# Mutating a nanobody against the CheW-like domain of CheA

The nanobody in this exercise covers a set of strands and neighboring loops on the CheW-like domain of the chemotaxis protein CheA from Cereibacter sphaeroides. This surface offers both hydrophobic side chains and backbone groups open to hydrogen bonding. Nothing here has been measured: all structures and effects on binding are computed.

Target sequence: VLDGMVVDVGGQTMVVPVSAIVETLRPRPADIHVLGSGDQVVAIRGSLVPIVDCGSIFGFRAPVRSYEESVLLLVETARQKLCALVVDTIHDQRQVVIKGLENGYGRIPGVAAATILGDGRIALIIAPEEAVDIGTS

Starting nanobody: EVQLVESGGGLVQPGRSLTLSCAASGFTVSNYYMGWYRQAPGKQRELVAAIVYGMPIYADSVKGRFTISRDNAKNSIYLQMNSLRPEDTALYYCARINPGIGGPPADYWGQGTQVTVSS

Predicted starting complex, target first:
């Protein structure tokens, strides 16, 4: 059981573990920068934080062109690596049960599990460290 | 033109098995969340099992007894129900599941197939 932030990404219900979330924010366009590599970063309190577009890395939708309608979840990994995950909307915070991969079928990169929420809806639980690794490699 | 047609329901004794089938037409099942719901008399429809990106998930009440599977060539999904109990008695529906939070839980339902577990 974990506390999870229920979000929408490209029409998909997903859950981000709250323990990984430092804060949520709506970025101003002026804080978004595109590096020479094409990678995007967001300026947060004097730091440049990589942006990982969840819709893009999972293939649920095209990369977001404007973040005005999006929410960023600032996540921190165990190695203190900061990253801003792009989600489309935040709904609420719930306790969810993690169903691990004990049955031996393959993993989806960046997704720790699929679960049934208390209201009967299906959600994909994001593995934040893995999602960050996919989006920043 | 989307259709979901269930079959395989029936009257069985406790401890026995049944296999439900759902044939889909008008769309490709592998492109969607697909699953089985059930509704017992006087109760709300509840999710029993689903296939999500090839991963099966189950309600706690059926875990270890029921197995969902998909046959892409036949554009069908199945529910193998083992060790059936009287509380599994319900009308079972095949569904094309909405993956989002808003709106109805599924955008298409089958007609349902009755499963009755009784001595």
């Amino acid at each position: 059981v974990l506390d999870g932030m229920v979000v929408d990404v490209g029409g998909q219900t997903m859950v981000v573990p709250v323990s990984a979330i430092v804060e949520t924010l709506r970025p101003r366009p002026a804080d978004i920068h595109v590096l020479g590599s094409g990678d995007q970063v967001v300026a947060i309190r004097g730091s440049l934080v990589p942006i990982v577009d969840c819709g893009s890395i999972f293939g649920f939708r095209a990369p977001v062109r404007s973040y005005e309608e999006s929410v960023l979840l600032l996540v921190e990994t165990a190695r203190q690596k900061l990253c801003a995950l792009v989600v489309d909307t935040i709904h609420d915070q719930r306790q969810v049960v993690i169903k691990g991969l004990e049955n031996g079928y393959g993993r989806i990169p960046g997704v720790a599990a699929a679960t049934i929420l208390g209201d009967g809806r299906i959600a994909l639980i994001i593995a934040p460290e893995e999602a960050v690794d996919i989006g920043t490699s | 033109e989307v259709q979901l047609v269930e079959s395989g329901g029936g009257l069985v004794q406790p401890g026995r098995s049944l296999t439900l089938s759902c044939a889909a037409s008008g769309f490709t099942v592998s492109n969607y969340y697909m699953g089985w719901y059930r509704q017992a008399p006087g109760k709300q429809r509840e999710l029993v099992a689903a296939i999500v990106y090839g991963m099966p998930i189950y309600a706690d009440s059926v875990k270890g007894r029921f197995t969902i599977s998909r046959d892409n060539a036949k554009n069908s999904i199945y529910l193998q129900m083992n060790s059936l109990r009287p509380e599994d008695t319900a009308l079972y529906y095949c569904a094309r599941i909405n993956p989002g939070i808003g709106g109805p839980p599924a955008d298409y339902w089958g007609q349902g197939t009755q499963v009755t577990v009784s001595s």

Residues are numbered sequentially along each chain, not by an antibody scheme. At the start, the binder's CDR2 and framework L47 cover a hydrophobic patch that includes target F60, I108, I116, I122 and L124. The CDR3 backbone forms hydrogen bonds with target G11, T13 and R121. Each step mutates the template, the best design so far, and is compared with it.

Step 1. A50L/V52L ranks far lower, and the starting design remains the template. In the template, binder V52 rests against target I122, which binder A50 only grazes. The mutant cannot be placed reliably on the target, so its contacts are unknown. The larger side chains may crowd this spot.

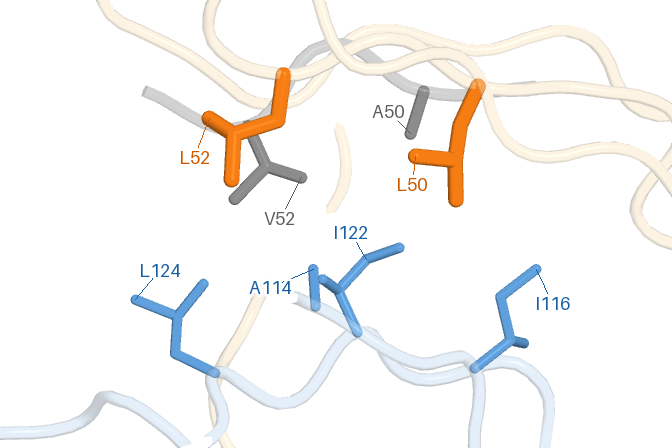
Binder mutations A50L/V52L, with old side chains in gray, new ones in orange, and target A114, I116, I122 and L124 in blue. Throughout, dashed lines are the polar contacts of just the one model drawn; the description keeps to bonds found in a majority of the models.

Step 2. P56L/I57L is a far better predicted binder and becomes the template. Binder P56 has no lasting contact, whereas L56 lies along the target loop from E102 to Y105 and forms a backbone hydrogen bond with E102. Proline lacks a backbone NH, so replacing it plausibly permits this pairing. Binder L57 trades target I116 for K99 and L101, and either mutation may contribute.

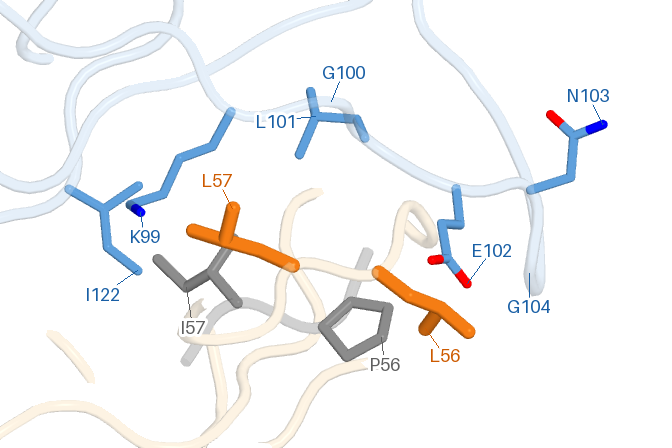
Binder P56L/I57L with target K99 through G104 and I122.

Step 3. With Y53F/L57I, predicted binding is weaker, so the template stays. Binder F53 still touches target Q12, F60 and I108 but has no hydroxyl to bond with Q12. Binder I57 leaves target K99 and L101 and returns to I116. The cost could come from either change.

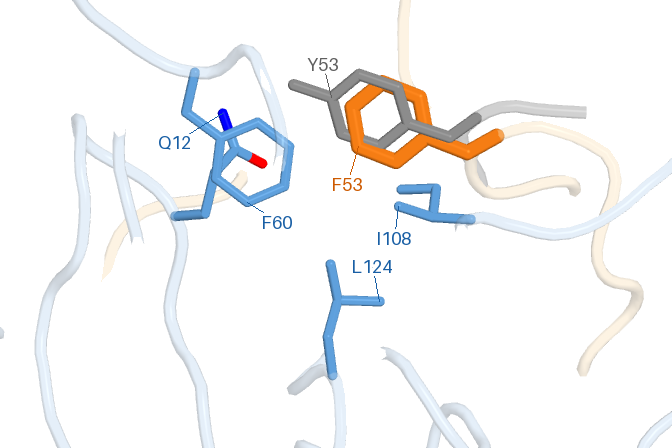
Binder Y53F with target Q12, F60, I108 and L124.

Step 4. Y32H/A59W ranks about level with the template and is not kept. Binder position 32 makes no lasting contact with either side chain. Binder W59 reaches target I116, while the hydrogen bond from binder Y53 to target Q12 disappears, so gains and losses may cancel.

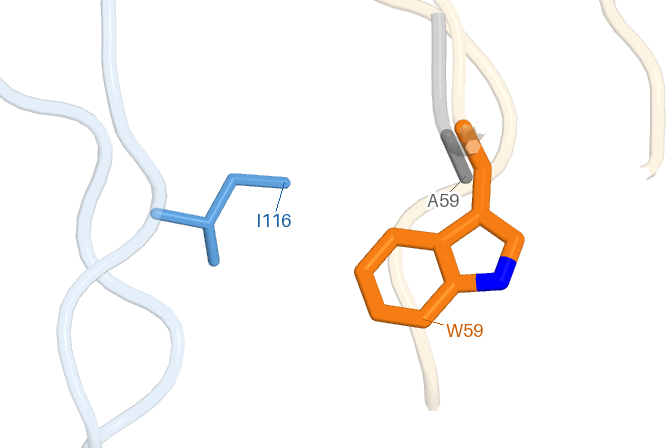
Binder A59W with target I116.

Step 5. Y53F/G100Y/I101Y leaves predicted binding essentially unchanged, and the template stands. Binder Y100 lies against target D8 and G11 but loses the backbone bond to G11, while binder Y101 gains a hydrogen bond to target R94. Binder F53 again gives up the bond to target Q12. This part of CDR3 seems to accommodate large rings without clear benefit.

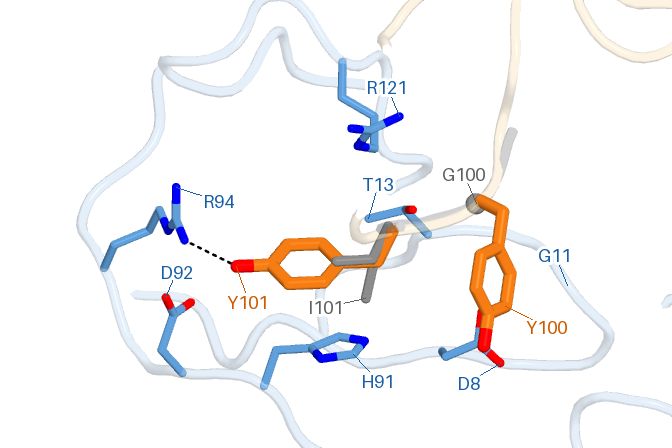
Binder G100Y/I101Y with target D8, G11, T13, H91, R94 and R121.

Step 6. I51M/G54L is a comparable predicted binder and is set aside. Binder M51 touches target Y105, as isoleucine does. Binder L54 extends the backbone bonding from target Y105 to G104 and G106, but binder Y53 loses target Q12. New hydrogen bonds need not yield a net gain.

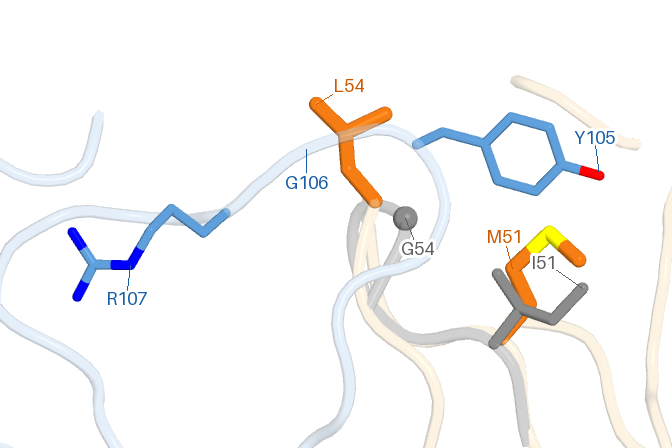
Binder I51M/G54L with target Y105, G106 and R107.

Step 7. M55Y/G103Y is predicted to destabilize the complex and is dropped. Binder Y55 keeps methionine's neighbors, target L101, R107 and I108, and adds a hydrogen bond to the I108 backbone. Binder Y103 preserves the backbone bond to target R121. However, framework L47 loses target I116 and I122, suggesting that the added bulk shifts how the nanobody sits.

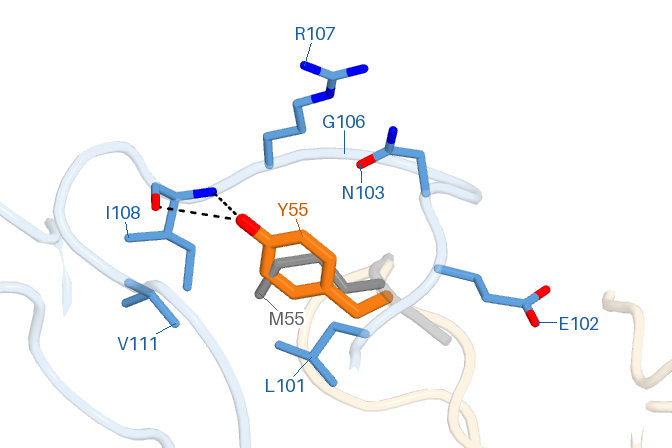
Binder M55Y with target residues including L101, R107 and I108.

Step 8. G54T/P99L ranks lower, leaving the template in place. Binder T54 adds hydrogen bonds to the target loop, and binder L99 keeps its bonds to target T13 while exchanging Q12 for I122. Binder Y53 loses both target Q12 and F60, a disturbance that may outweigh the additions.

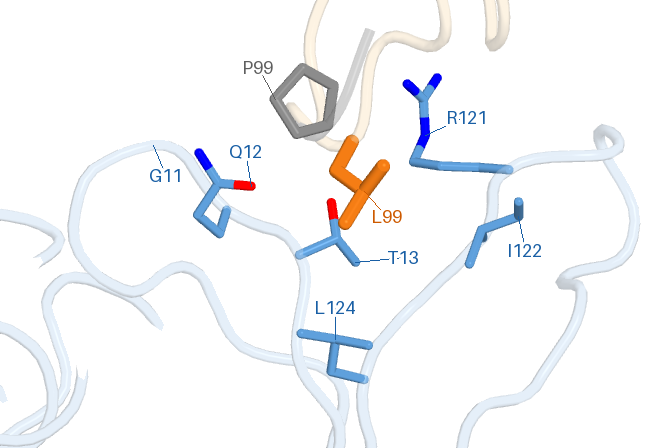
Binder P99L with target G11, Q12, T13, R121, I122 and L124.

Step 9. Y53F/G54W/L56N is a poorer predicted binder and is discarded. Binder W54 spreads over the target loop but loses glycine's backbone bond to Y105. Binder N56 still hydrogen-bonds to target E102, though no longer backbone to backbone, and binder F53 loses target Q12 and F60. Disrupted pairing between CDR2 and the loop is a plausible cause.

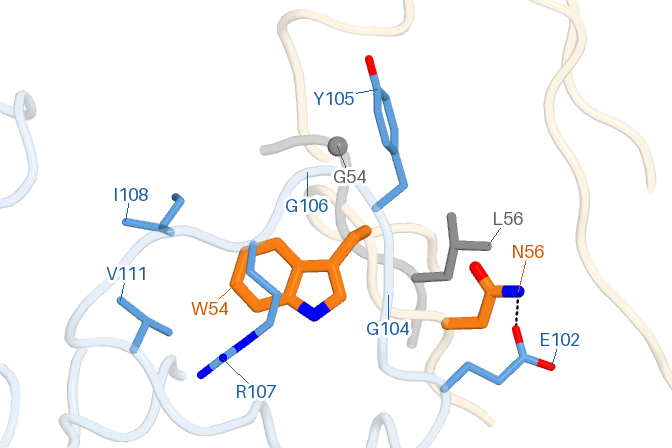
Binder G54W/L56N with target E102, G104 through I108, and V111.

Step 10. Predicted binding is weaker with G54L/P104D, and neither mutation is kept. Binder L54 bonds to the backbone of target Y105 and G106, while binder Y53 loses target Q12 and F60. Binder D104, like the proline, only brushes target R121 and forms no salt bridge. Since G54L is tolerated alongside I51M in step 6, the aspartate or this particular combination may be responsible.

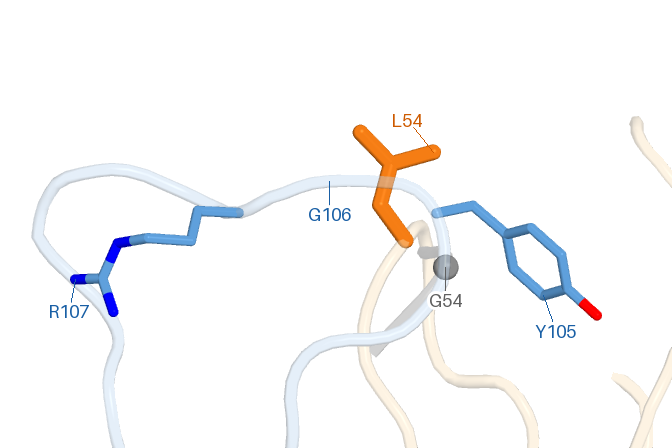
Binder G54L with target Y105, G106 and R107.

Step 11. I51Q/G54I/L56H ranks lower, so the template holds. Binder Q51 loses target Y105, and binder I54 touches target G106 through I108 but has no backbone bond to Y105. Binder H56 retains the backbone bond to target E102 without leucine's packing along the loop. That bond alone appears insufficient to preserve the fit.

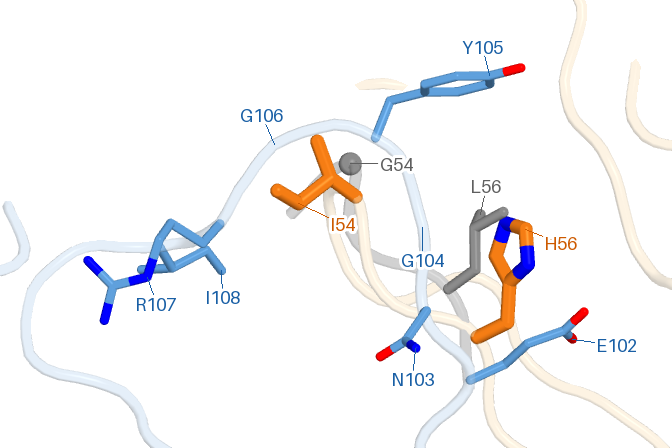
Binder G54I/L56H with target E102 through I108.

Step 12. Y33T/A59W is predicted to stabilize the complex and becomes the template. Binder T33 gives up tyrosine's hydrogen bond to target Q12 and only skims I122, while binder W59 rests against target K99 and I116. Binder Y53 gains target L124, and binder G54 gains a backbone bond to target G106. Because A59W brings no gain alongside Y32H in step 4, Y33T is the likelier contributor, perhaps by giving CDR2 room to settle.

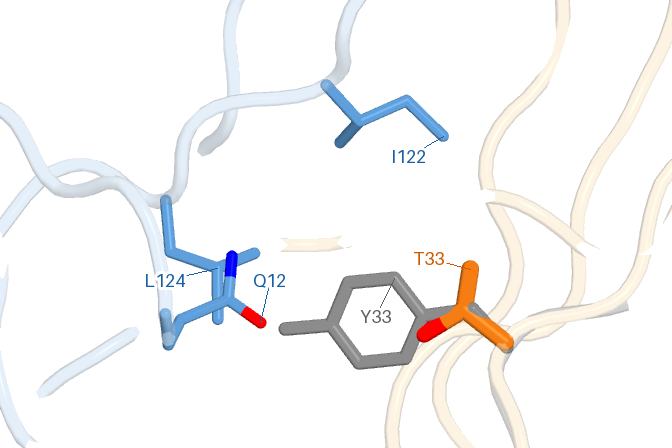
Binder Y33T with target Q12, I122 and L124.

Step 13. V52F/G100F is a far poorer predicted binder and is rejected. In the template, binder V52 fits against target I122 and L124, and the backbone of binder G100 bonds to target G11 and R121. No dependable arrangement emerges for the mutant. Position 100 accepts a ring in step 5, whereas both designs that enlarge V52 fare badly, which points to crowding at 52.

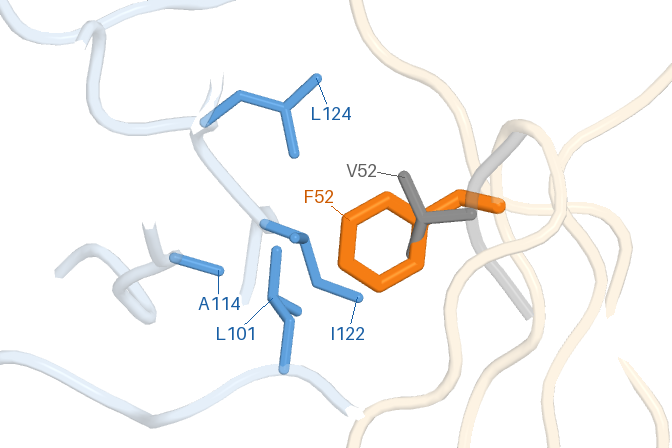
Binder V52F with target L101, A114, I122 and L124.

Step 14. P99L/P104Y weakens predicted binding and is not carried forward. Binder L99 again exchanges target Q12 for I122, and binder Y104 hardly reaches target R121. Binder V52 loses target I122, and binder L47 loses target I116. The leucine may be displacing existing contacts on the hydrophobic patch.

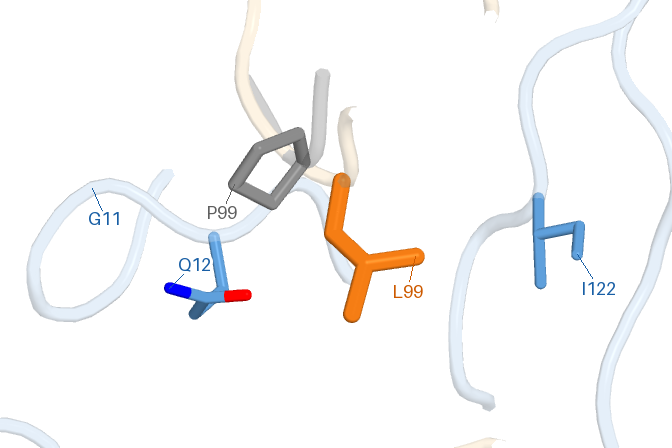
Binder P99L with target G11, Q12 and I122.

Step 15. Y53I/P99G ranks far lower, and the template is retained. Binder I53 keeps target F60 and I108 but loses Q12 and L124. Binder G99 keeps its backbone bonds to target T13 but also loses Q12. Releasing Q12 from both positions, together with the flexibility glycine adds to CDR3, may explain the large drop.

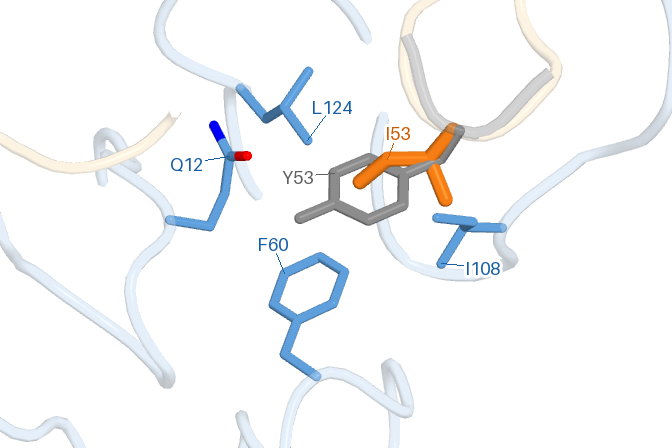
Binder Y53I with target Q12, F60, I108 and L124.

Step 16. With Y53H/L57I/W59A, predicted binding is slightly stronger, and this design becomes the template. Binder H53 keeps the hydrogen bond to target Q12 and the contacts with F60 and I108, using a smaller polar ring. The other mutations restore starting residues: binder I57 touches only target K99, and binder A59 has no lasting contact. A salt bridge from binder K63 to target E102 also disappears, so the contacts do not explain the small gain.

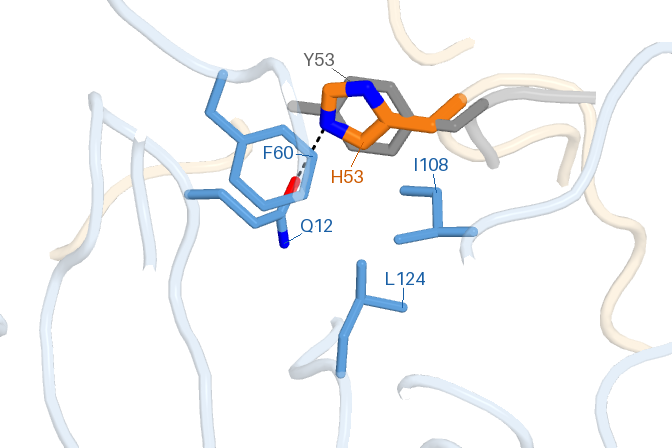
Binder Y53H with target Q12, F60, I108 and L124.

The design from step 16 is the best overall. It differs from the start by Y33T/Y53H/P56L, ranks far higher, and has a confidently modelled interface.

Final nanobody: EVQLVESGGGLVQPGRSLTLSCAASGFTVSNYTMGWYRQAPGKQRELVAAIVHGMLIYADSVKGRFTISRDNAKNSIYLQMNSLRPEDTALYYCARINPGIGGPPADYWGQGTQVTVSS

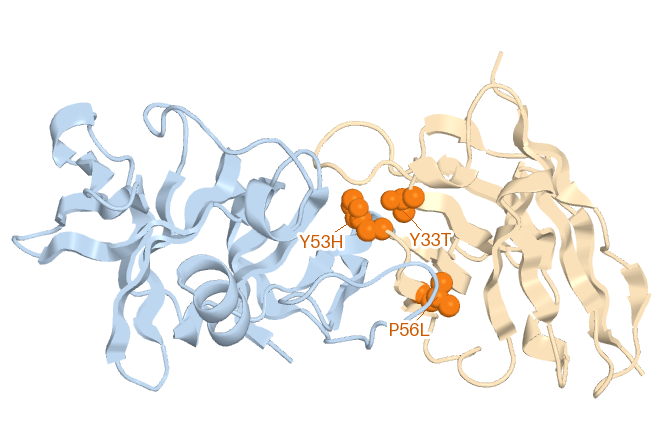
The final complex, with the target in pale blue, the binder in pale orange, and side chains that differ from the start as orange spheres.

The predictions favor a binder whose CDR2 pairs with the backbone of target E102, Y105 and G106 while covering the hydrophobic patch beside them. At binder position 56 they favor leucine, which offers both a backbone NH and a nonpolar side chain. Position 53 does best with a ring that can hydrogen-bond to target Q12 while touching F60 and I108, although some designs lose that bond at no net cost. A compact valine suits position 52, with binder L47, I51 and M55 supplying further hydrophobic contact. Threonine appears to suit position 33, while neither L57 nor W59 is required.

CDR3 holds target G11, T13 and R121 mainly through its backbone, and the predictions favor keeping its prolines at 99 and 104. They argue most strongly against designs that enlarge binder V52 or strip the contacts with target Q12 from both 53 and 99. Designs with more bulk at binder 54, 55, 100, 101 or 103 never rank higher. Because every mutation is tried in combination, these preferences for individual positions remain inferences.